User: The target is a DUF6197 family protein from Streptomyces violascens, and the binder is a nanobody.

Target sequence: MPRVRYSPESALITRDPIAILQWAACHIEEVGLHQGREVFAGAGRTVTLACSPRGAIDVAAGDGRRSGDRYYDTDAIRRGRARALRIFAEHLAGHPLEGGDPRDAEDLHCGVIDQWSNAPGRTAAEAAQALRTAADPTEPIF

Starting design: QVQLQESGGGLVQAGGSLRLSCAASGNTFSLYMMGWYRQAPGKEREFVAAISRKGYPIYADSVKGRFTISRDNAKNTVYLQMNSLKPEDTAVYYCASAYGDYWGQGTQVTVSS

Backbone model:
């Protein structure tokens, strides 16, 4: 029976950043939180490695699937990832985060997330809860 | 190393219900998130629902409140209860392991008006 590979775009048909955040929470609970300068712990398939919350968002958005699936990394997937990163970063900061250039904005968002996730004693459970709280439709979205 | 088999599809009137099942065999099933995707003729495959190993569900907006995903890790089986079906739910429904490694052959769901 032939194996049909998952299309990253079909996992997030609406490119909904809320679904990405919910998926990231489930993912980090499964694989564990990784701290340090690297997003993923070690070598191998990225979807099996402990990761930072930024890494969990990358995986949930499809960007972390680098084997045969990287070719399907479209602008729509990149936009969904960027929106999820912004929502989470602004949630952690408690206020809007502005970047004039989109590339500078993403670096700012990732920096906020990484600083938070690298705090000593941070746990996978805390990261998953933070991602789920950021995904809550009753939370402010700046 | 994992094989997925869907069942439960068919023809149903609008407003009706169907329950899809996905049985997994082979390598360990409990390590992955499992999900349902669908593809209507002439459209791209789209996400429907996923469920984590611990049972946390995730739904596409178009099915929230109408569809319920569940899993039984002891039986390596994932279920999709589809209620209040609409003609726009007509598609081939695929069970998949998260991240696209393994897919079933698909089961046809046809909702007539």
């Amino acid at each position: 029976m032939p194996r049909v590979r998952y299309s990253p775009e079909s996992a997030l048909i609406t490119r909904d950043p809320i679904a990405i955040l919910q998926w990231a929470a489930c993912h980090i609970e499964e694989v564990g939180l990784h701290q340090g300068r690297e997003v993923f712990a070690g070598a191998g398939r990225t979807v099996t490695l402990a990761c930072s919350p930024r890494g969990a968002i990358d995986v949930a958005a499809g960007d972390g699937r680098r084997s045969g699936d990287r070719y399907y990394d479209t602008d729509a997937i990149r936009r969904g990832r960027a929106r999820a990163l912004r929502i989470f970063a602004e949630h952690l900061a408690g206020h809007p985060l502005e970047g004039g250039d989109p590339r500078d904005a993403e670096d700012l968002h990732c920096g906020v997330i990484d600083q938070w996730s690298n705090a000593p004693g941070r746990t996978a459970a805390e990261a998953a809860q933070a991602l789920r709280t950021a995904a809550d439709p009753t939370e402010p979205i700046f | 190393q994992v094989q997925l088999q869907e069942s439960g599809g068919g023809l149903v009137q609008a407003g009706g219900s169907l329950r899809l099942s996905c049985a997994a065999s082979g390598n360990t099933f409990s390590l992955y998130m499992m999900g349902w995707y669908r593809q209507a003729p002439g459209k791209e495959r789209e996400f429907v629902a996923a469920i984590s190993r611990k049972g946390y569900p995730i739904y596409a907006d178009s099915v929230k409140g109408r569809f319920t995903i569940s899993r039984d890790n002891a039986k390596n089986t994932v279920y999709l209860q589809m209620n209040s079906l609409k003609p726009e739910d007509t598609a081939v429904y695929y069970c998949a392991s998260a991240y696209g490694d393994y897919w079933g052959q698909g089961t046809q769901v046809t909702v007539s008006s």

How does the nanobody sit?

Model: It lies against a largely helical surface, with binder Met33, Phe47, Ala50, Ile58 and Tyr99 around target Trp23. Binder Arg53 and Asp101 form salt bridges with target Glu30 and Arg45, respectively. Numbering is sequential along each chain, not by an antibody scheme. All structures and binding effects here are computed predictions, not measurements.

User: With that as the parent sequence, what do the binder swaps R53E, A98G and Y99F do?

Model: Arg53 pairs with target Glu30, Ala98 grazes target Trp23, and Tyr99 hydrogen-bonds to target Trp23 and His27. The design is predicted to bind much more weakly. No reliable pose emerges. Placing glutamate opposite Glu30 plausibly causes repulsion, though the swaps' effects cannot be separated.

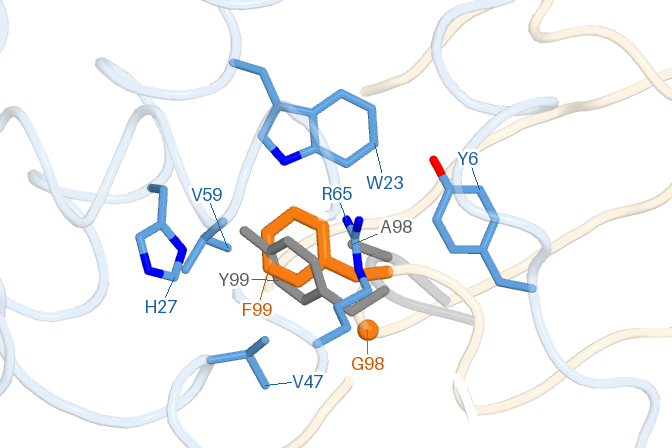
Y99F and A98G are overlaid on the parent pose, with old side chains gray, new ones orange, and target residues, including Trp23 and His27, blue. These views use one predicted model apiece and draw its polar contacts as dashes; a bond that most other predictions lack is treated as absent in the text.

User: What about L31Y, in CDR1?

Model: Leu31 has no lasting contact with the target. Tyrosine there is predicted to be deleterious. The binder's placement becomes uncertain, for reasons the contacts do not reveal.

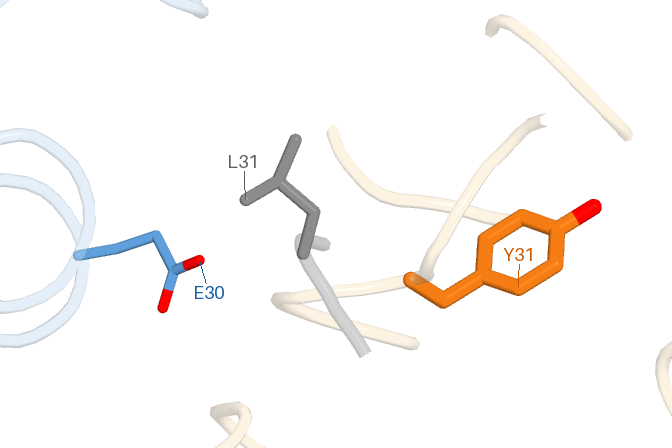
L31Y is overlaid on the parent pose with target Glu30.

User: And L31I, I58K and Y99R together?

Model: Leu31 is free of the target, framework Ile58 rests on target Ala19, Gln22 and Trp23, and Tyr99 nestles among target Trp23, His27, Val47 and Val59. Much weaker binding is predicted. The complex is poorly defined, probably because two positive charges land on largely nonpolar surfaces.

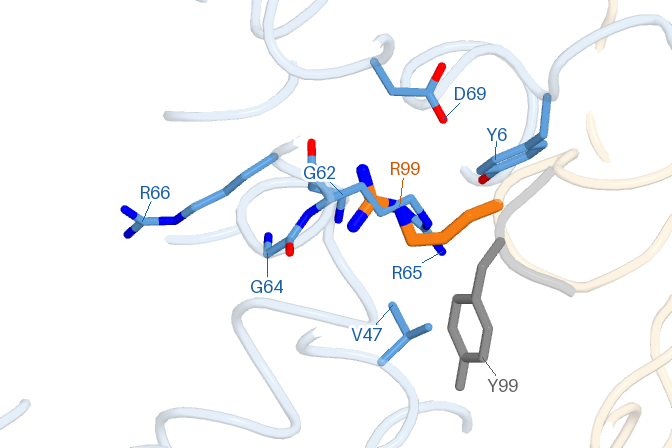
Y99R is overlaid on the parent pose near target Val47, Arg65 and Arg66.

User: How does I58T fare alone?

Model: Ile58 covers the target helix at Ala19, Gln22 and Trp23. This swap is predicted to be strongly deleterious, leaving no dependable pose. Threonine keeps the branching but is smaller and more polar, so it likely covers that patch poorly.

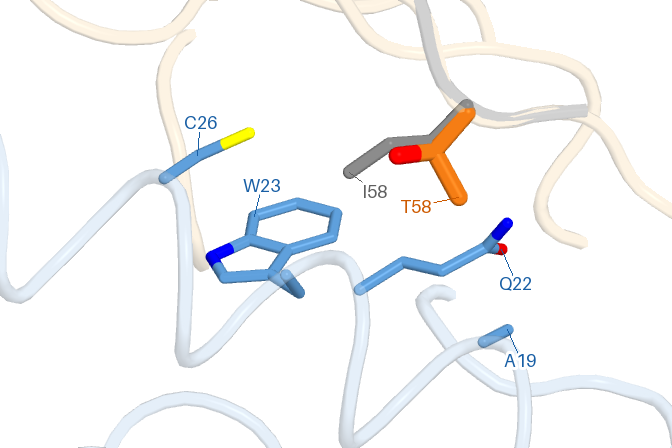
I58T is overlaid on the parent pose beside target Ala19, Gln22 and Trp23.

User: What happens with M33L, K54P and D101E?

Model: Met33 touches target Trp23 and Cys26, Lys54 has no regular partner, and Asp101 pairs with target Arg45. The combination is predicted to bind far more weakly. Its pose is unresolved. Leucine may fit worse than flexible methionine, or proline may distort CDR2, but neither is isolated.

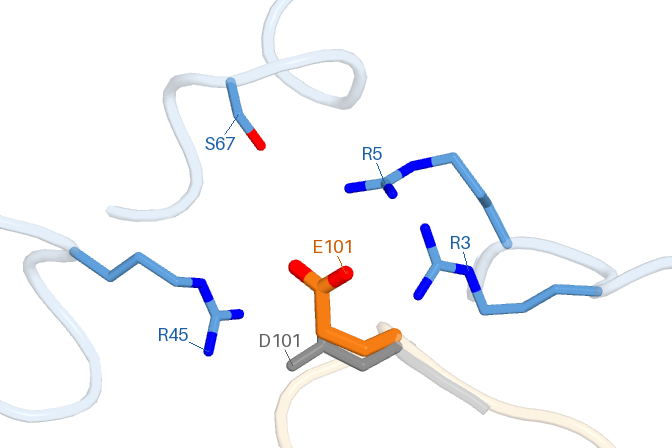
D101E is overlaid on the parent pose near target Arg3, Arg5 and Arg45.

User: What does I58L do?

Model: It replaces the isoleucine lying against target Ala19, Gln22 and Trp23 with its isomer. The design is predicted to bind much more weakly, with no clear placement. Since leucine is similarly hydrophobic, side-chain shape seems to matter here.

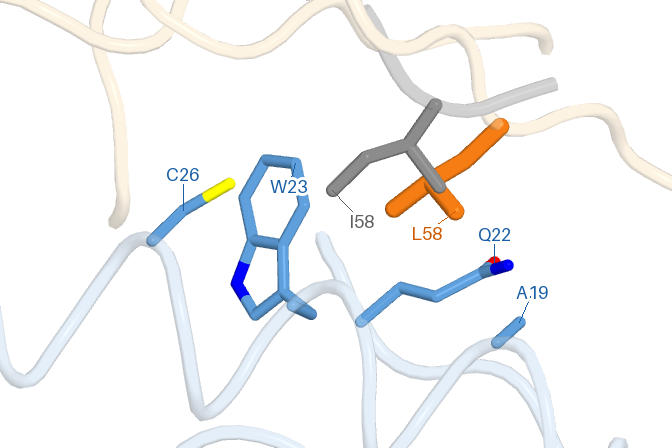
I58L is shown with target Ala19, Gln22, Trp23 and Cys26.

User: And Y102D, in CDR3?

Model: Tyr102 makes no persistent target contact. Aspartate is predicted to be strongly deleterious, and the binder finds no settled position. Contacts do not explain this; perhaps the ring supports the binder's own loop.

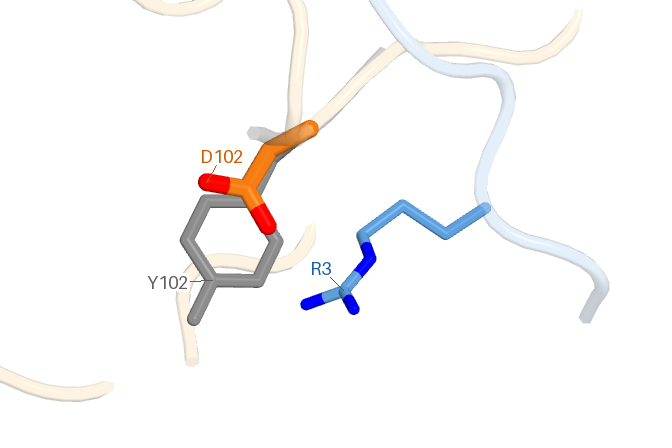
Y102D is overlaid on the parent pose with target Arg3.

User: What comes of L31K, R53K and D101Q?

Model: Leu31 has no steady partner, while Arg53 and Asp101 bridge to target Glu30 and Arg45. Predicted binding is far weaker. No trustworthy pose results. Glutamine cannot form a salt bridge and lysine has less reach than arginine, so both pairings may suffer.

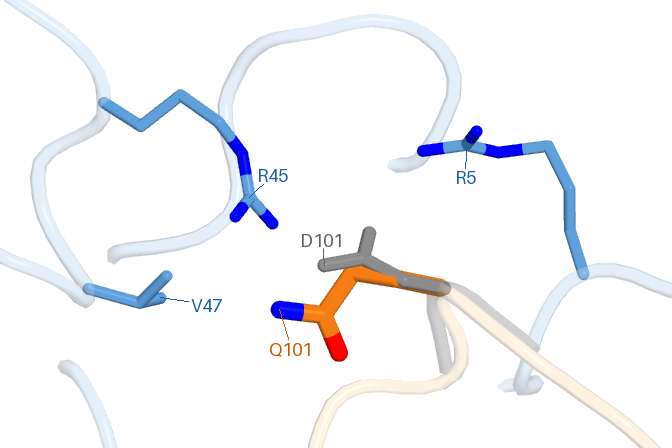
D101Q is overlaid on the parent pose near target Arg5, Arg45 and Val47.

User: How about F29S, A98P and Y99F?

Model: Phe29 has no stable target contact, Ala98 brushes target Trp23, and Tyr99 hydrogen-bonds to target Trp23 and His27. This design is predicted to bind more tightly and becomes the parent sequence.

The binder shifts, pressing Pro98 against target Trp23. Phe99 lacks the hydroxyl for those hydrogen bonds but keeps the ring contacts, and its backbone bonds to target Arg45. Binder Tyr32 meets target His27, while binder Asp101 loses its salt bridge. Proline may help by stiffening CDR3 and adding nonpolar contact, although no swap can be credited alone.

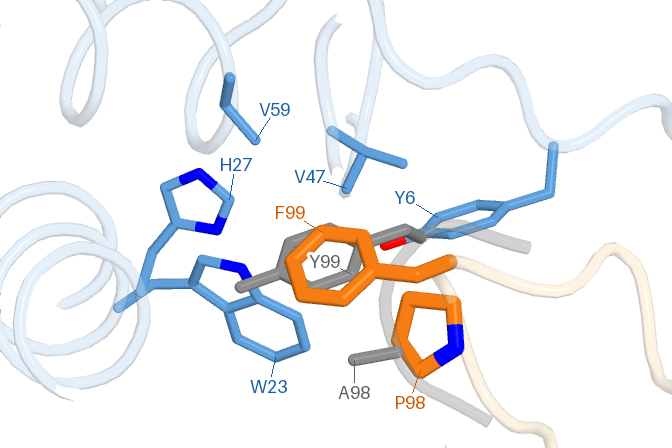
Y99F and A98P appear near target Trp23 and His27, with the old binder laid onto the new pose.

User: What do S52G, R53K and I58D do?

Model: These CDR2 residues follow the target helix: Ser52 meets its Cys26, Arg53 its Glu30, and Ile58 its Ala19, Gln22 and Trp23. The set is predicted to be highly deleterious. No convincing complex emerges, and burying aspartate's charge is one likely cost.

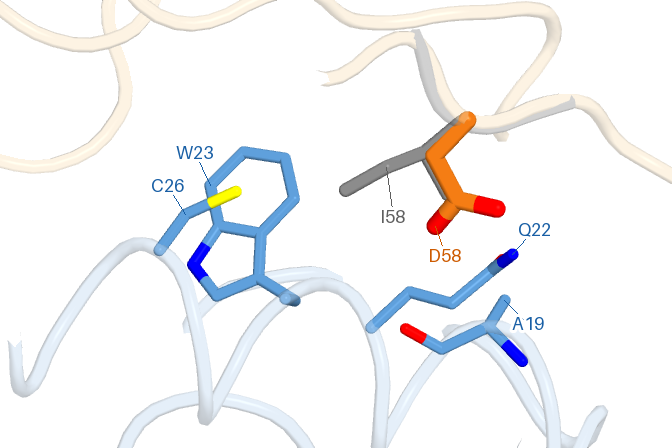
I58D is overlaid on the parent pose beside target Ala19, Gln22 and Trp23.

User: And S30G with F99Y?

Model: Ser30 has no regular target partner, and Phe99 sits among target Trp23, His27, Val47 and Val59, its backbone bonded to target Arg45. The pair is predicted to be beneficial, and both enter the parent sequence.

Tyr99 loses that backbone bond but keeps the packing, reaches target Ala11 and regains hydrogen bonds to Trp23 and His27. Its hydroxyl probably suits their ring nitrogens, though Gly30 may also contribute.

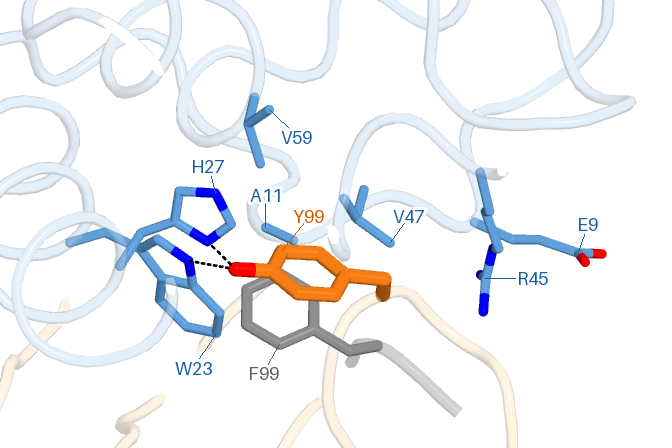
F99Y is shown with target Ala11, Trp23, His27, Val47 and Val59.

User: What about Y99L and D101L?

Model: Tyr99 holds those packing contacts and hydrogen bonds, and in this parent Asp101 again pairs with target Arg45. The design is predicted to bind much more weakly. In a shifted pose, Leu99 retains only target Val47, and Leu101 just skims Arg45. Hydrophobicity alone apparently cannot replace the ring, hydroxyl and charge removed together.

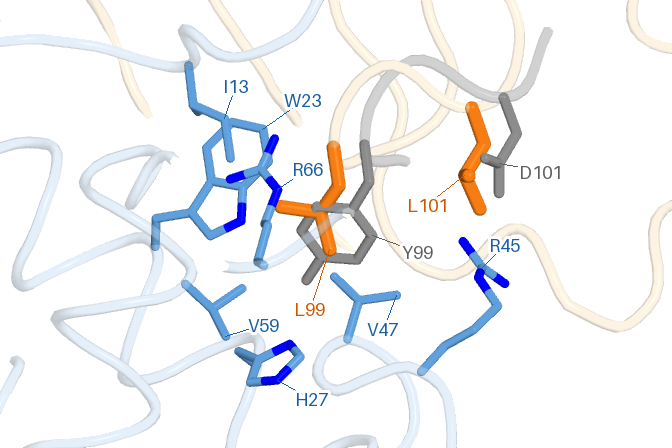
Y99L and D101L are shown with target Trp23, His27, Arg45 and Val47.

User: How does A50S turn out?

Model: Ala50, in CDR2, sets its methyl group against target Trp23. Serine is predicted to be strongly deleterious. The pose becomes uncertain, possibly because the added hydroxyl is crowded or buried without a partner.

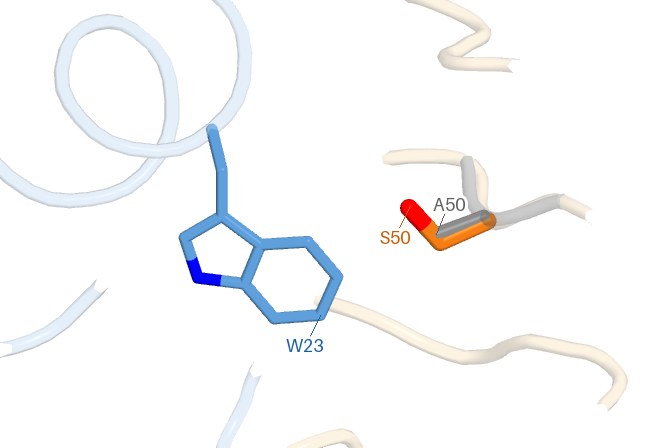
A50S is overlaid on the parent pose beside target Trp23.

User: And M33R?

Model: Met33, in CDR1, lies across target Trp23 and Cys26. With arginine, the nanobody is predicted to bind far more weakly. It has no well-defined placement, which suggests that this nonpolar spot accommodates a long, charged side chain poorly.

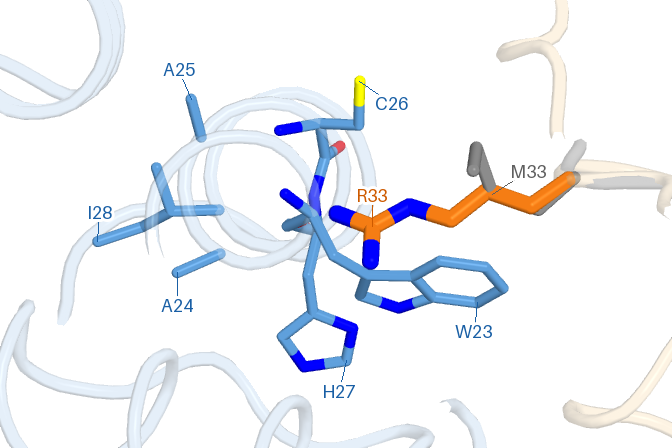
M33R is overlaid on the parent pose near target Trp23, Cys26 and His27.

User: What does Y32G do?

Model: In the current parent, Tyr32 leans on target Glu30. The design is predicted to bind more tightly, so Gly32 joins the parent sequence. Glycine makes no lasting target contact, but the binder shifts and its Tyr99 gains a backbone hydrogen bond to target Arg45. The benefit is probably indirect: removing a bulky ring from CDR1 may let CDR3 settle better.

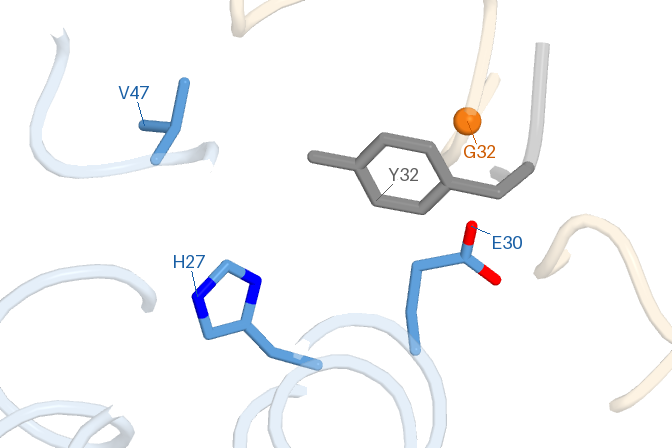
Y32G is shown with target His27, Glu30 and Val47.

User: What happens with R53K, P98F and G100Q?

Model: Arg53 bridges to target Glu30, Pro98 touches target Ser10 and Trp23, and Gly100 grazes target Arg45. Together the swaps are predicted to be highly deleterious.

Lys53 hardly reaches Glu30, Phe98 meets target Pro8 and Trp23, and Gln100 finds no steady partner. The binder moves, separating its Glu44, Phe47 and Tyr56 from target Arg15, Thr14 and Cys26, respectively. A bulkier CDR3 may lever it out of position, and the lost Glu30 bridge may add to the cost.

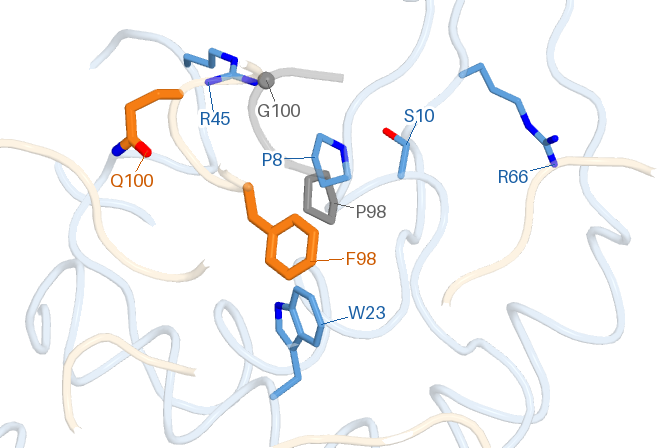
P98F and G100Q are shown with target Pro8, Ser10, Trp23 and Arg45.

User: How about I58S?

Model: Ile58 still covers target Ala19, Gln22 and Trp23. Much weaker binding is predicted, without a credible pose. Small, polar serine presumably cannot supply isoleucine's close nonpolar fit.

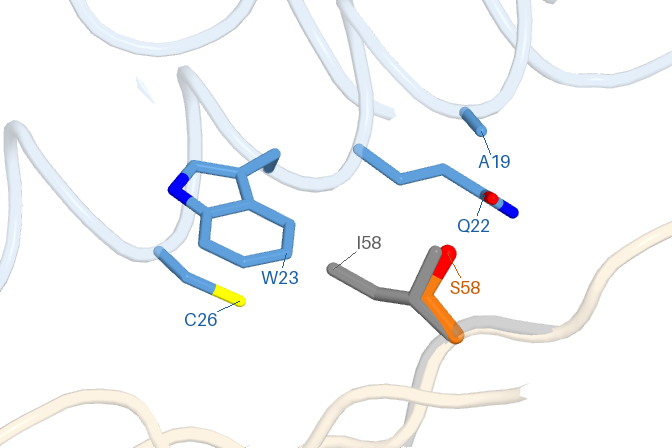
I58S is overlaid on the parent pose beside target Ala19, Gln22 and Trp23.

User: And I58T with D101L?

Model: Ile58 occupies the same patch, while Asp101 now rests against target Arg66. This design is predicted to bind far more weakly, and its placement is unclear. I58T alone is strongly deleterious in the predictions for the starting design, so it may suffice here; the share of D101L is unknown.

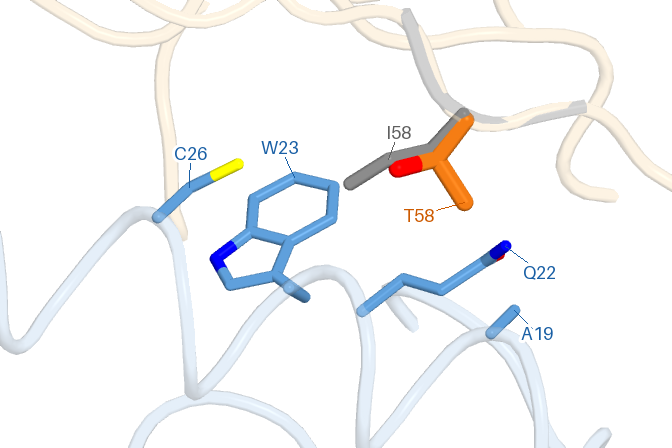
I58T is overlaid on the parent pose near target Ala19, Gln22, Trp23 and Cys26.

User: Which design is best overall?

Model: The one carrying F29S, S30G, Y32G and A98P, with Tyr99 restored: QVQLQESGGGLVQAGGSLRLSCAASGNTSGLGMMGWYRQAPGKEREFVAAISRKGYPIYADSVKGRFTISRDNAKNTVYLQMNSLKPEDTAVYYCASPYGDYWGQGTQVTVSS

It is predicted to bind much more tightly than the starting design, with a confidently modelled interface.

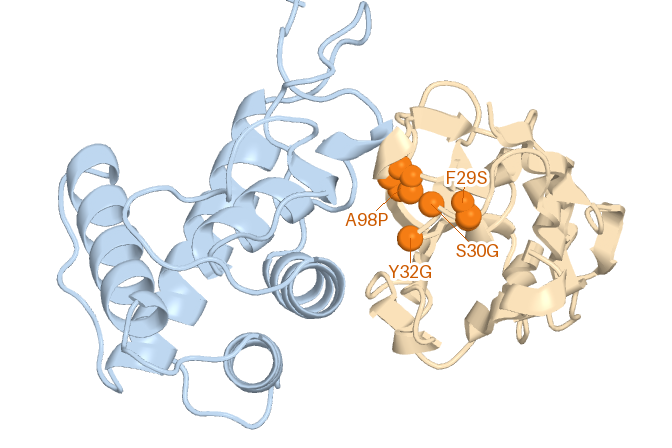
The whole complex shows the target in pale blue and the binder in pale orange, with orange spheres marking F29S, S30G, Y32G and A98P.

User: What does this target want from a binder?

Model: The predictions favor a close nonpolar fit around target Trp23: flexible methionine at binder position 33, small alanine at 50, branched isoleucine at 58 and compact proline at 98. At 99 they favor an aromatic ring against target Val47 and Val59, probably best as tyrosine, which also hydrogen-bonds to target Trp23 and His27.

Around that core, they favor keeping binder Arg53 opposite target Glu30, binder Glu44 opposite target Arg15, and binder Ser52 and Tyr56 on target Cys26. Small residues at binder positions 29, 30 and 32 accompany the gains, though only Gly32 is assessed alone.

They argue against adding charged or small polar side chains around target Trp23, and against even conservative swaps of binder Ile58. They also caution against assuming that residues without target contacts, such as binder Leu31 and Tyr102, are free to change.